Researcher: The site centres on an isoleucine in a strand of the target, UPF0102 protein CVU05_05575 from Bacteroidota. The design facing it is a 69-residue minibinder.

The target sequence is: MNRNKITGDNGENMAIDYLKNKGYEIRFSNWRTGHLEVDIIAEKDGILCFIEVKTRHSDDGIYEEDVLSDQKKERLIEAAEIFIDEKNIKNEIRFDLIFIILQNRIQKIRHIEDAFTHDIL

The starting binder is: QKVTANVDPNYVIIVPIDEYDDFDIDNPDDTENLRSSLERLIGSDEERQEIIRQLLDEFFRRYREKLRQ

Modelled complex:
Amino acid sequence: MNRNKITGDNGENMAIDYLKNKGYEIRFSNWRTGHLEVDIIAEKDGILCFIEVKTRHSDDGIYEEDVLSDQKKERLIEAAEIFIDEKNIKNEIRFDLIFIILQNRIQKIRHIEDAFTHDIL
Amino acid sequence: QKVTANVDPNYVIIVPIDEYDDFDIDNPDDTENLRSSLERLIGSDEERQEIIRQLLDEFFRRYREKLRQ
Repeated sequence: MNRNKITGDNGENMAIDYLKNKGYEIRFSNWRTGHLEVDIIAEKDGILCFIEVKTRHSDDGIYEEDVLSDQKKERLIEAAEIFIDEKNIKNEIRFDLIFIILQNRIQKIRHIEDAFTHDIL
Repeated sequence: QKVTANVDPNYVIIVPIDEYDDFDIDNPDDTENLRSSLERLIGSDEERQEIIRQLLDEFFRRYREKLRQ
């Protein structure tokens, strides 16, 4: 536990630091509406990004299994629609994934922009 | 506090020096374990070996400066 205390909450903080370093503005983290949650909402170059963060240890040997289920995609889209309506958002919208692999305190970060399609206008 | 390597714009390797309080830079087991961990994570072809070499050089340089303080 002590060597692996870089866990789920730390994974989101690592993703936030990565995004800031790449020039994103963080709008919200852990944004909730009802039973829906978005890990990170961030903006860059006029594009508002709804971002899911997945953290894995290399001993699991699994990163192709990090593809979001259709149900999870639908929940993210629903959350984004509520956010857009509630905040009167006019931006172009994008859904991203950030994978963080932790091995021996080394962080491997992969950012998949536009990870799945949506029909939000 | 961190050594960072950009493999490409959306693929980043970070080694957080501050979490290596138990690291002994003079112990070959410690330095080789770090190198092999990087090779396992990002690969060992010629391009990746150069990224690892540059990352390790910076890590060792900054770690030595930390010890002098």

How do they meet?

Modeller: The structures and outcomes here are all computed, with no experiment behind them. The binder's second strand pairs with the target's backbone at Q107, I109 and H111. Binder V15 on that strand joins L34, L38 and L41 of the first helix around the isoleucine, target I106, while a binder loop meets target R105. This design is our first baseline.

Researcher: Does L to K at position 38 do anything to binding at all?

Modeller: Yes, it is predicted to weaken it greatly. The helix leucine rests against target I106, whereas the lysine variant cannot be placed reliably on the target. A charge probably suits this hydrophobic spot poorly.

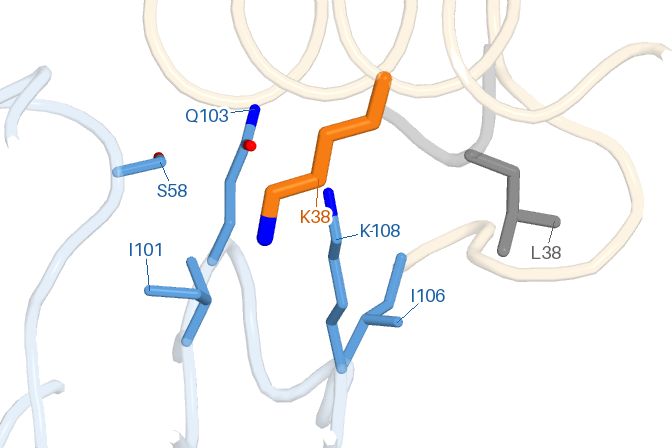
L to K at position 38, overlaid on the earlier pose, with the old side chain gray, the new one orange and target residues including I101 and I106 blue. The close-ups each come from a single predicted structure, whose polar contacts are dashed; the text counts only contacts that most of the models share.

Researcher: True or false: N to F at position 10 would outperform the baseline.

Modeller: False, it is expected to fall far short. This strand asparagine pairs with the backbone of target H111 and hydrogen bonds to target E113. With phenylalanine, no dependable arrangement emerges, perhaps because the large nonpolar ring fits badly among polar neighbours.

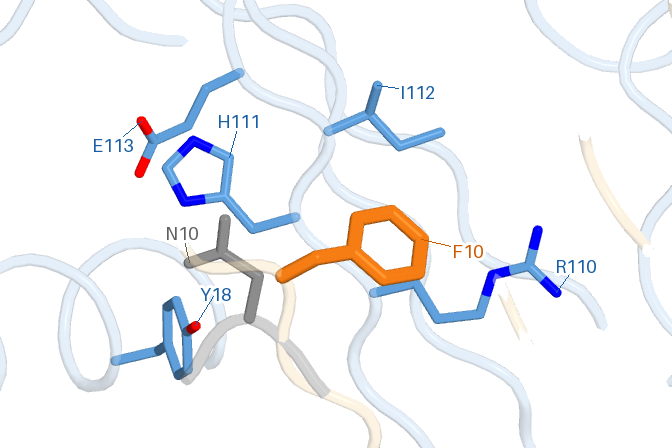
N to F at position 10, with target R110, H111 and E113.

Researcher: Explain what E to D at position 19 does to binding.

Modeller: It leaves predicted binding about the same. This loop residue keeps its backbone hydrogen bond to target R105, which needs no particular side-chain length. Aspartate also leans against that arginine, without evident benefit. A tie leaves the baseline as it is.

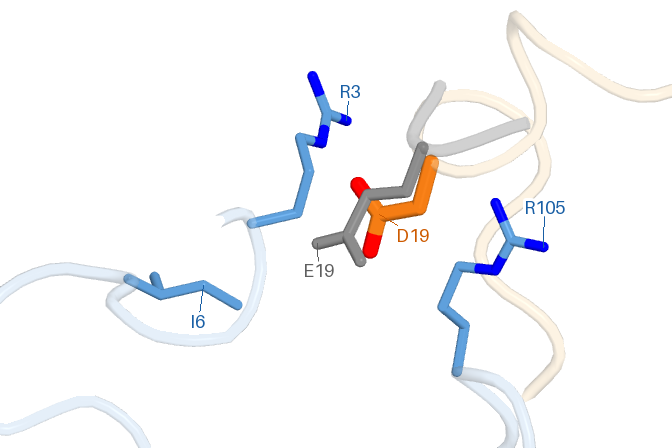
E to D at position 19, with target R3, I6 and R105.

Researcher: Does L to A at position 34 affect binding?

Modeller: Yes, modelled binding is much weaker. The leucine reaches from the helix to target I106, and the alanine variant has no trustworthy placement. A methyl group is probably too small to fill that part of the hydrophobic cluster.

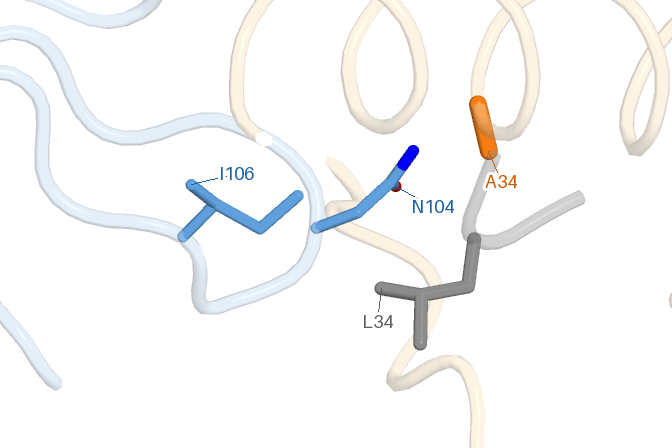
L to A at position 34, overlaid on the earlier pose, with target N104 and I106.

Researcher: True or false: Y to W at position 11 would beat the baseline.

Modeller: False, the two are predicted to tie. The strand tyrosine lies against target K108 and R110. Tryptophan also reaches target F99, I101 and I109, and binder R40 meets target Q103. However, binder K2 loses its salt bridge to target D17, and binder N6 and P9 lose their hydrogen bonds to target K22. The gains and losses may cancel.

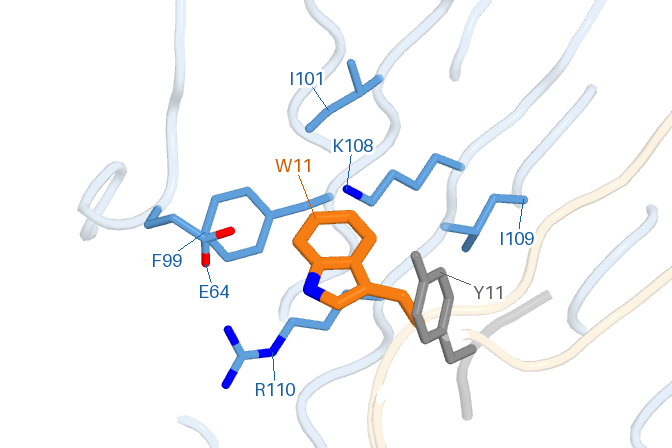
Y to W at position 11, with target F99, I101, K108 and R110.

Researcher: Explain the effect of I to Y at position 13.

Modeller: It impairs predicted binding. Either strand residue lies against target K108. Binder R40 again gains target Q103, and the links to target D17 and K22 again disappear. Here the larger ring finds no extra partners, which may leave the losses uncompensated.

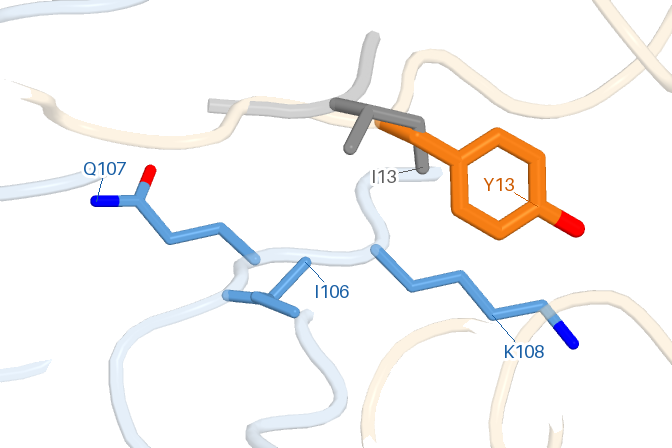
I to Y at position 13, with target I106, Q107 and K108.

Researcher: Does E to Y at position 19 change binding?

Modeller: Yes, it is expected to weaken it. Where glutamate offers a backbone hydrogen bond, tyrosine both hydrogen bonds to target R105 and rests against it, but binder D22 loses its salt bridge to that arginine. The ring may displace a more useful charge pair.

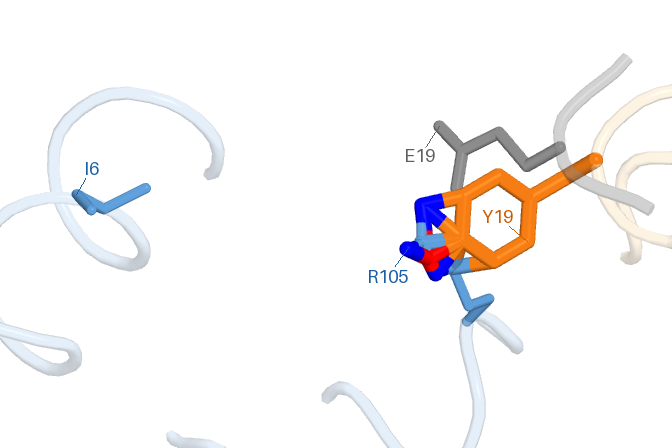
E to Y at position 19, with target I6 and R105.

Researcher: True or false: I to R at position 13 would bind better than the baseline.

Modeller: False, it is predicted to do far worse. Isoleucine gives target K108 a nonpolar surface to lie on, while the arginine variant finds no reliable binding position. Repulsion between the positive charges is a plausible cause.

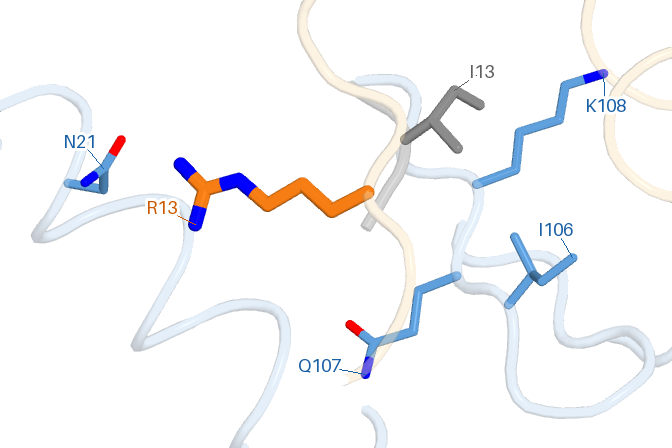
I to R at position 13, overlaid on the earlier pose, with target I106, Q107 and K108.

Researcher: Explain what T to V at position 31 does.

Modeller: Computed binding is essentially unchanged. Neither residue keeps a lasting hold on the target from this helix position, so trading a hydroxyl for a methyl seems to matter little, although binder L34 slips off target I106.

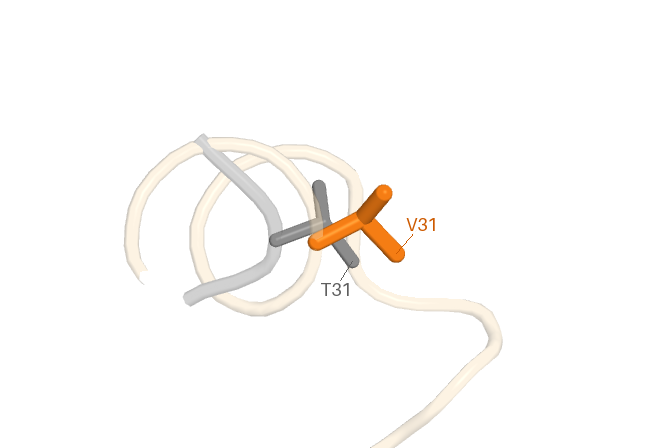
T to V at position 31, with no target residue near enough to draw.

Researcher: Does Y to F at position 20 do anything to binding?

Modeller: Yes, it is predicted to strengthen it, and this variant becomes the baseline. The loop's ring stays against target R105, while removing the hydroxyl gives up a hydrogen bond to the backbone of target N104. The salt bridge from binder K2 to target D17 also goes. These losses don't explain the gain, though the hydroxyl may not repay the cost of shedding its water.

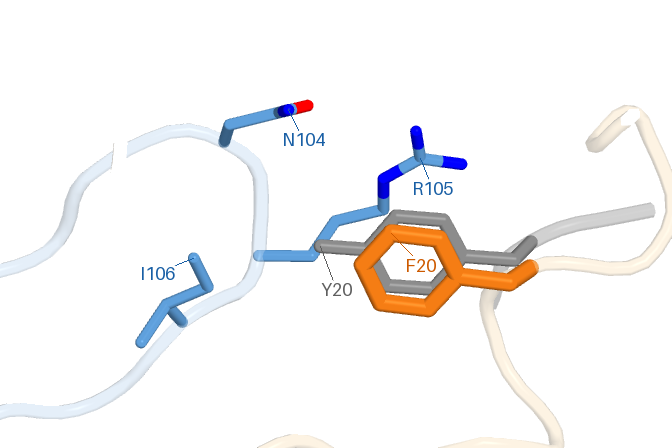
Y to F at position 20, with target N104, R105 and I106.

Researcher: True or false: L to N at position 41 would outperform this new baseline.

Modeller: False, it is expected to underperform. The helix leucine spans target I101, Q103, I106 and K108, while asparagine touches and hydrogen bonds to K108 alone. Binder I14 gains target I109, but binder V15 and L34 leave target I106, and binder S37 loses its bond to target N104. A small polar group apparently cannot hold the cluster together.

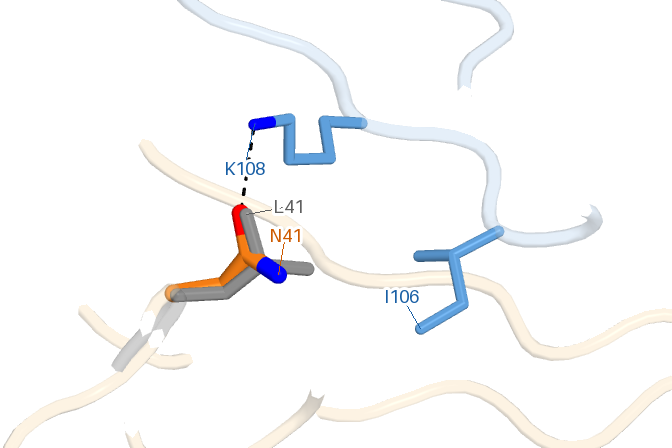
L to N at position 41, with the old binder overlaid on the new pose beside target I106 and K108.

Researcher: Explain how N to T at position 33 affects binding.

Modeller: It leaves modelled binding much the same. Both small polar residues only graze target N104 from the helix, so there is probably little to gain or lose.

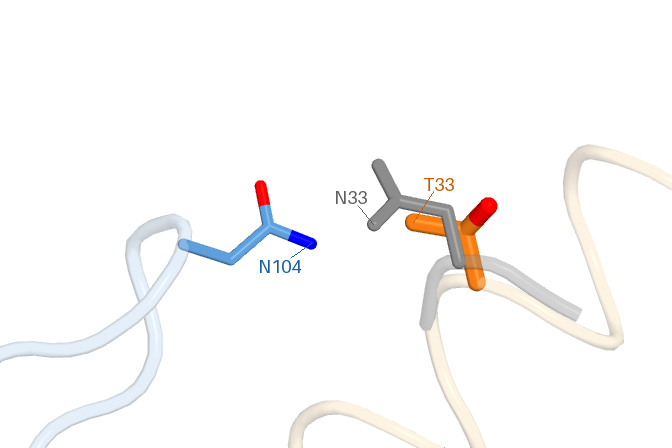
N to T at position 33, with target N104.

Researcher: Does I to N at position 14 make any difference?

Modeller: Not really, the prediction is neutral. Both residues sit against target Q107 and maintain strand pairing with it, and asparagine adds a hydrogen bond. Binder K2, E19 and S37 gain contacts with target D17, R105 and N104 respectively, while binder P16 leaves target R105 and binder L41 leaves target I101. It looks like an even trade.

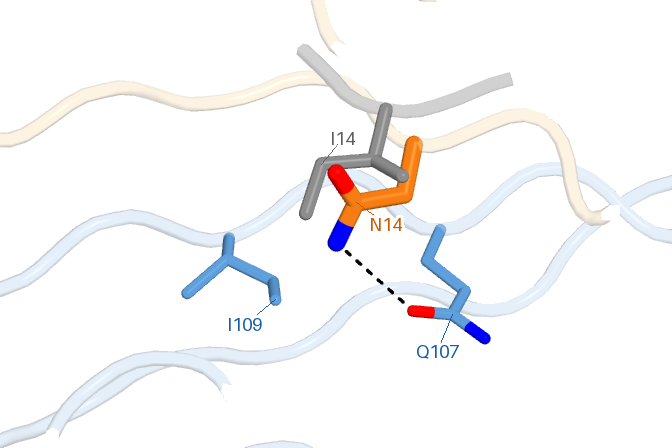
I to N at position 14, with target Q107 and I109.

Researcher: True or false: N to H at position 10 would beat the baseline.

Modeller: False, a tie is predicted. Histidine gives up asparagine's bonds to target H111 and E113 and merely brushes target I109, R110 and H111. Binder P9 also releases target K22. Those bonds seem dispensable, so their loss alone is unlikely to explain the phenylalanine result.

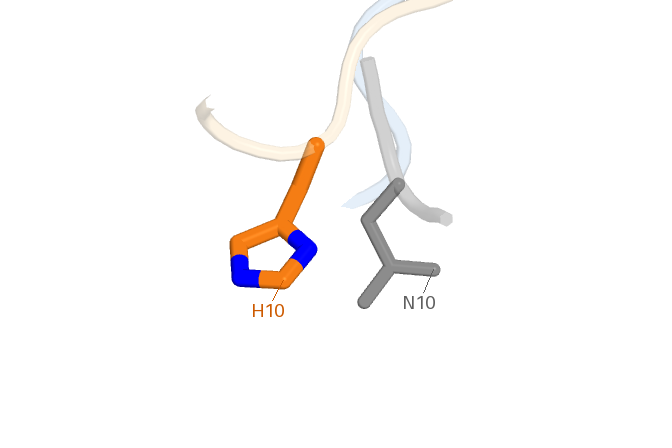
N to H at position 10, with the old binder overlaid on the new pose and no target residue near enough to draw.

Researcher: Explain what I to M at position 14 does to binding.

Modeller: It impairs computed binding. Methionine keeps the contacts with target Q107 and extends to target Y18, N21 and I109, while binder E19 settles against target R105. But binder P9 loses target K22, and binder N10 loses its packing with target H111 and its bond to target E113. Histidine at position 10 tolerates similar losses, so the contacts leave this unexplained. Methionine may support the strand less well.

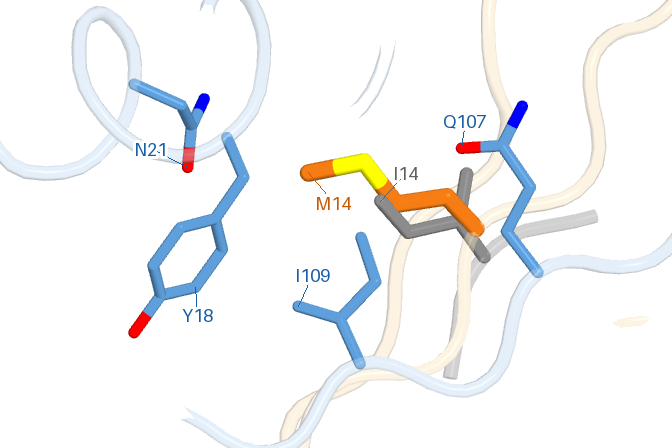
I to M at position 14, with target Y18, N21, Q107 and I109.

Researcher: Does P to G at position 9 alter binding?

Modeller: Yes, it is predicted to strengthen it, so this replacement joins F20 in the baseline. Proline's backbone hydrogen bonds to target K22, whereas glycine has no persistent partner. Binder N6 also loses target K22, and binder N10 loses target H111. The contacts don't account for the improvement, but a more flexible loop may let the adjoining strand settle with less strain.

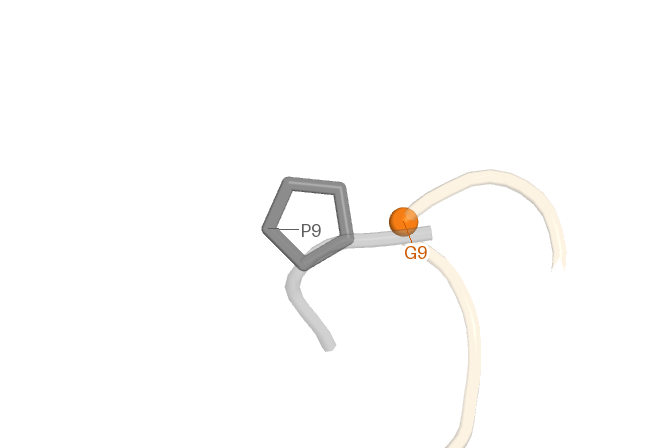
P to G at position 9, with the old binder overlaid on the new pose and no target residue near enough to draw.

Researcher: True or false: L to A at position 41 would outperform that baseline.

Modeller: False, its predicted binding is far weaker. Alanine keeps the backbone hydrogen bond to target K108 but none of leucine's packing. Binder V15 and L34 lose target I106, and binder P16 loses target R105, though binder S37 gains contact with target N104. Together with the asparagine variant, this suggests the position needs hydrophobic bulk.

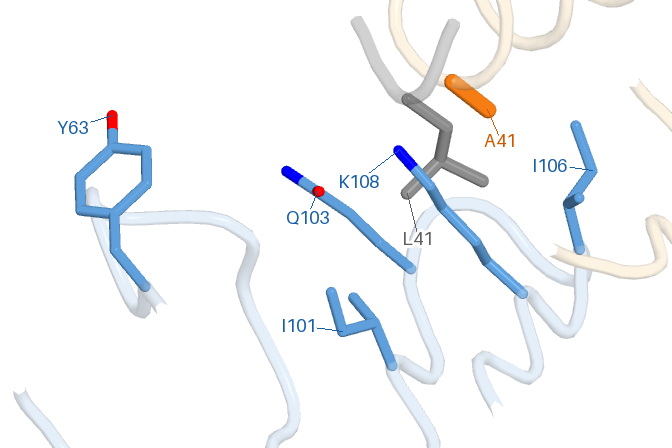
L to A at position 41, with target I101, Q103, I106 and K108.

Researcher: Explain the effect of N to S at position 33.

Modeller: Expected binding stays about the same. Serine, like asparagine, only skims target N104, and a new contact between binder S37 and target Q103 brings no clear benefit. As with threonine, the position appears peripheral.

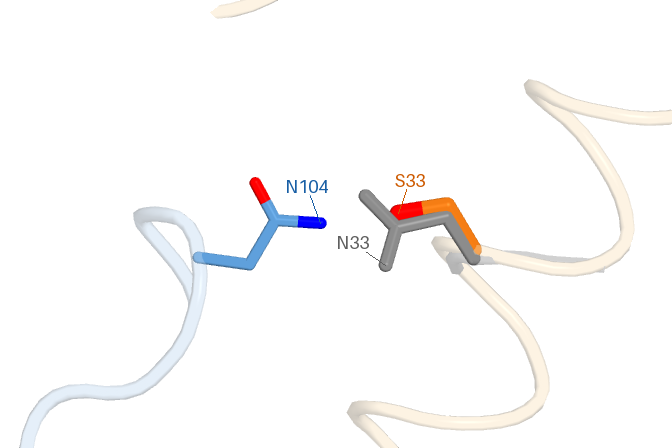
N to S at position 33, with target N104.

Researcher: Which design comes out best overall?

Modeller: The one combining Y to F at position 20 with P to G at position 9. It is predicted to bind better than the start, with a confidently modelled interface in which binder N10 hydrogen bonds to target R110 and binder R40 forms a salt bridge with target D60.

Its sequence is: QKVTANVDGNYVIIVPIDEFDDFDIDNPDDTENLRSSLERLIGSDEERQEIIRQLLDEFFRRYREKLRQ

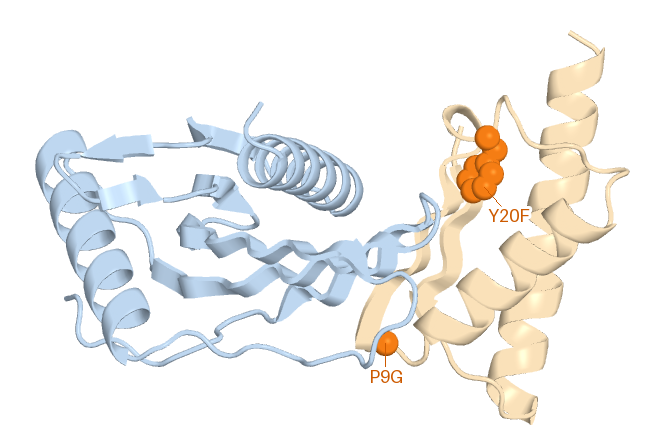
The whole final complex, with the target pale blue, the binder pale orange and the replacements at positions 9 and 20 as orange spheres.

Researcher: What does this target want from a binder?

Modeller: The predictions favor a hydrophobic cluster around target I106, built from binder V15 and leucines at 34, 38 and 41. Beside it, binder positions 12 and 14 pair with the target's strand, and isoleucine at 13 supports target K108. Around target R105, they favor phenylalanine at binder position 20 and an acidic residue at 19, with the salt bridge from binder D22 intact. Glycine is preferred to proline at 9, while 31 and 33 tolerate modest replacements.

They disfavor shrinking binder positions 34 or 41, a positive charge at 13 or 38, asparagine at 41, phenylalanine at 10, tyrosine at 13 or 19, and methionine at 14. Extra contacts alone do not reliably improve predicted binding, so the safer course is to keep the hydrophobic cluster filled and the central strand paired.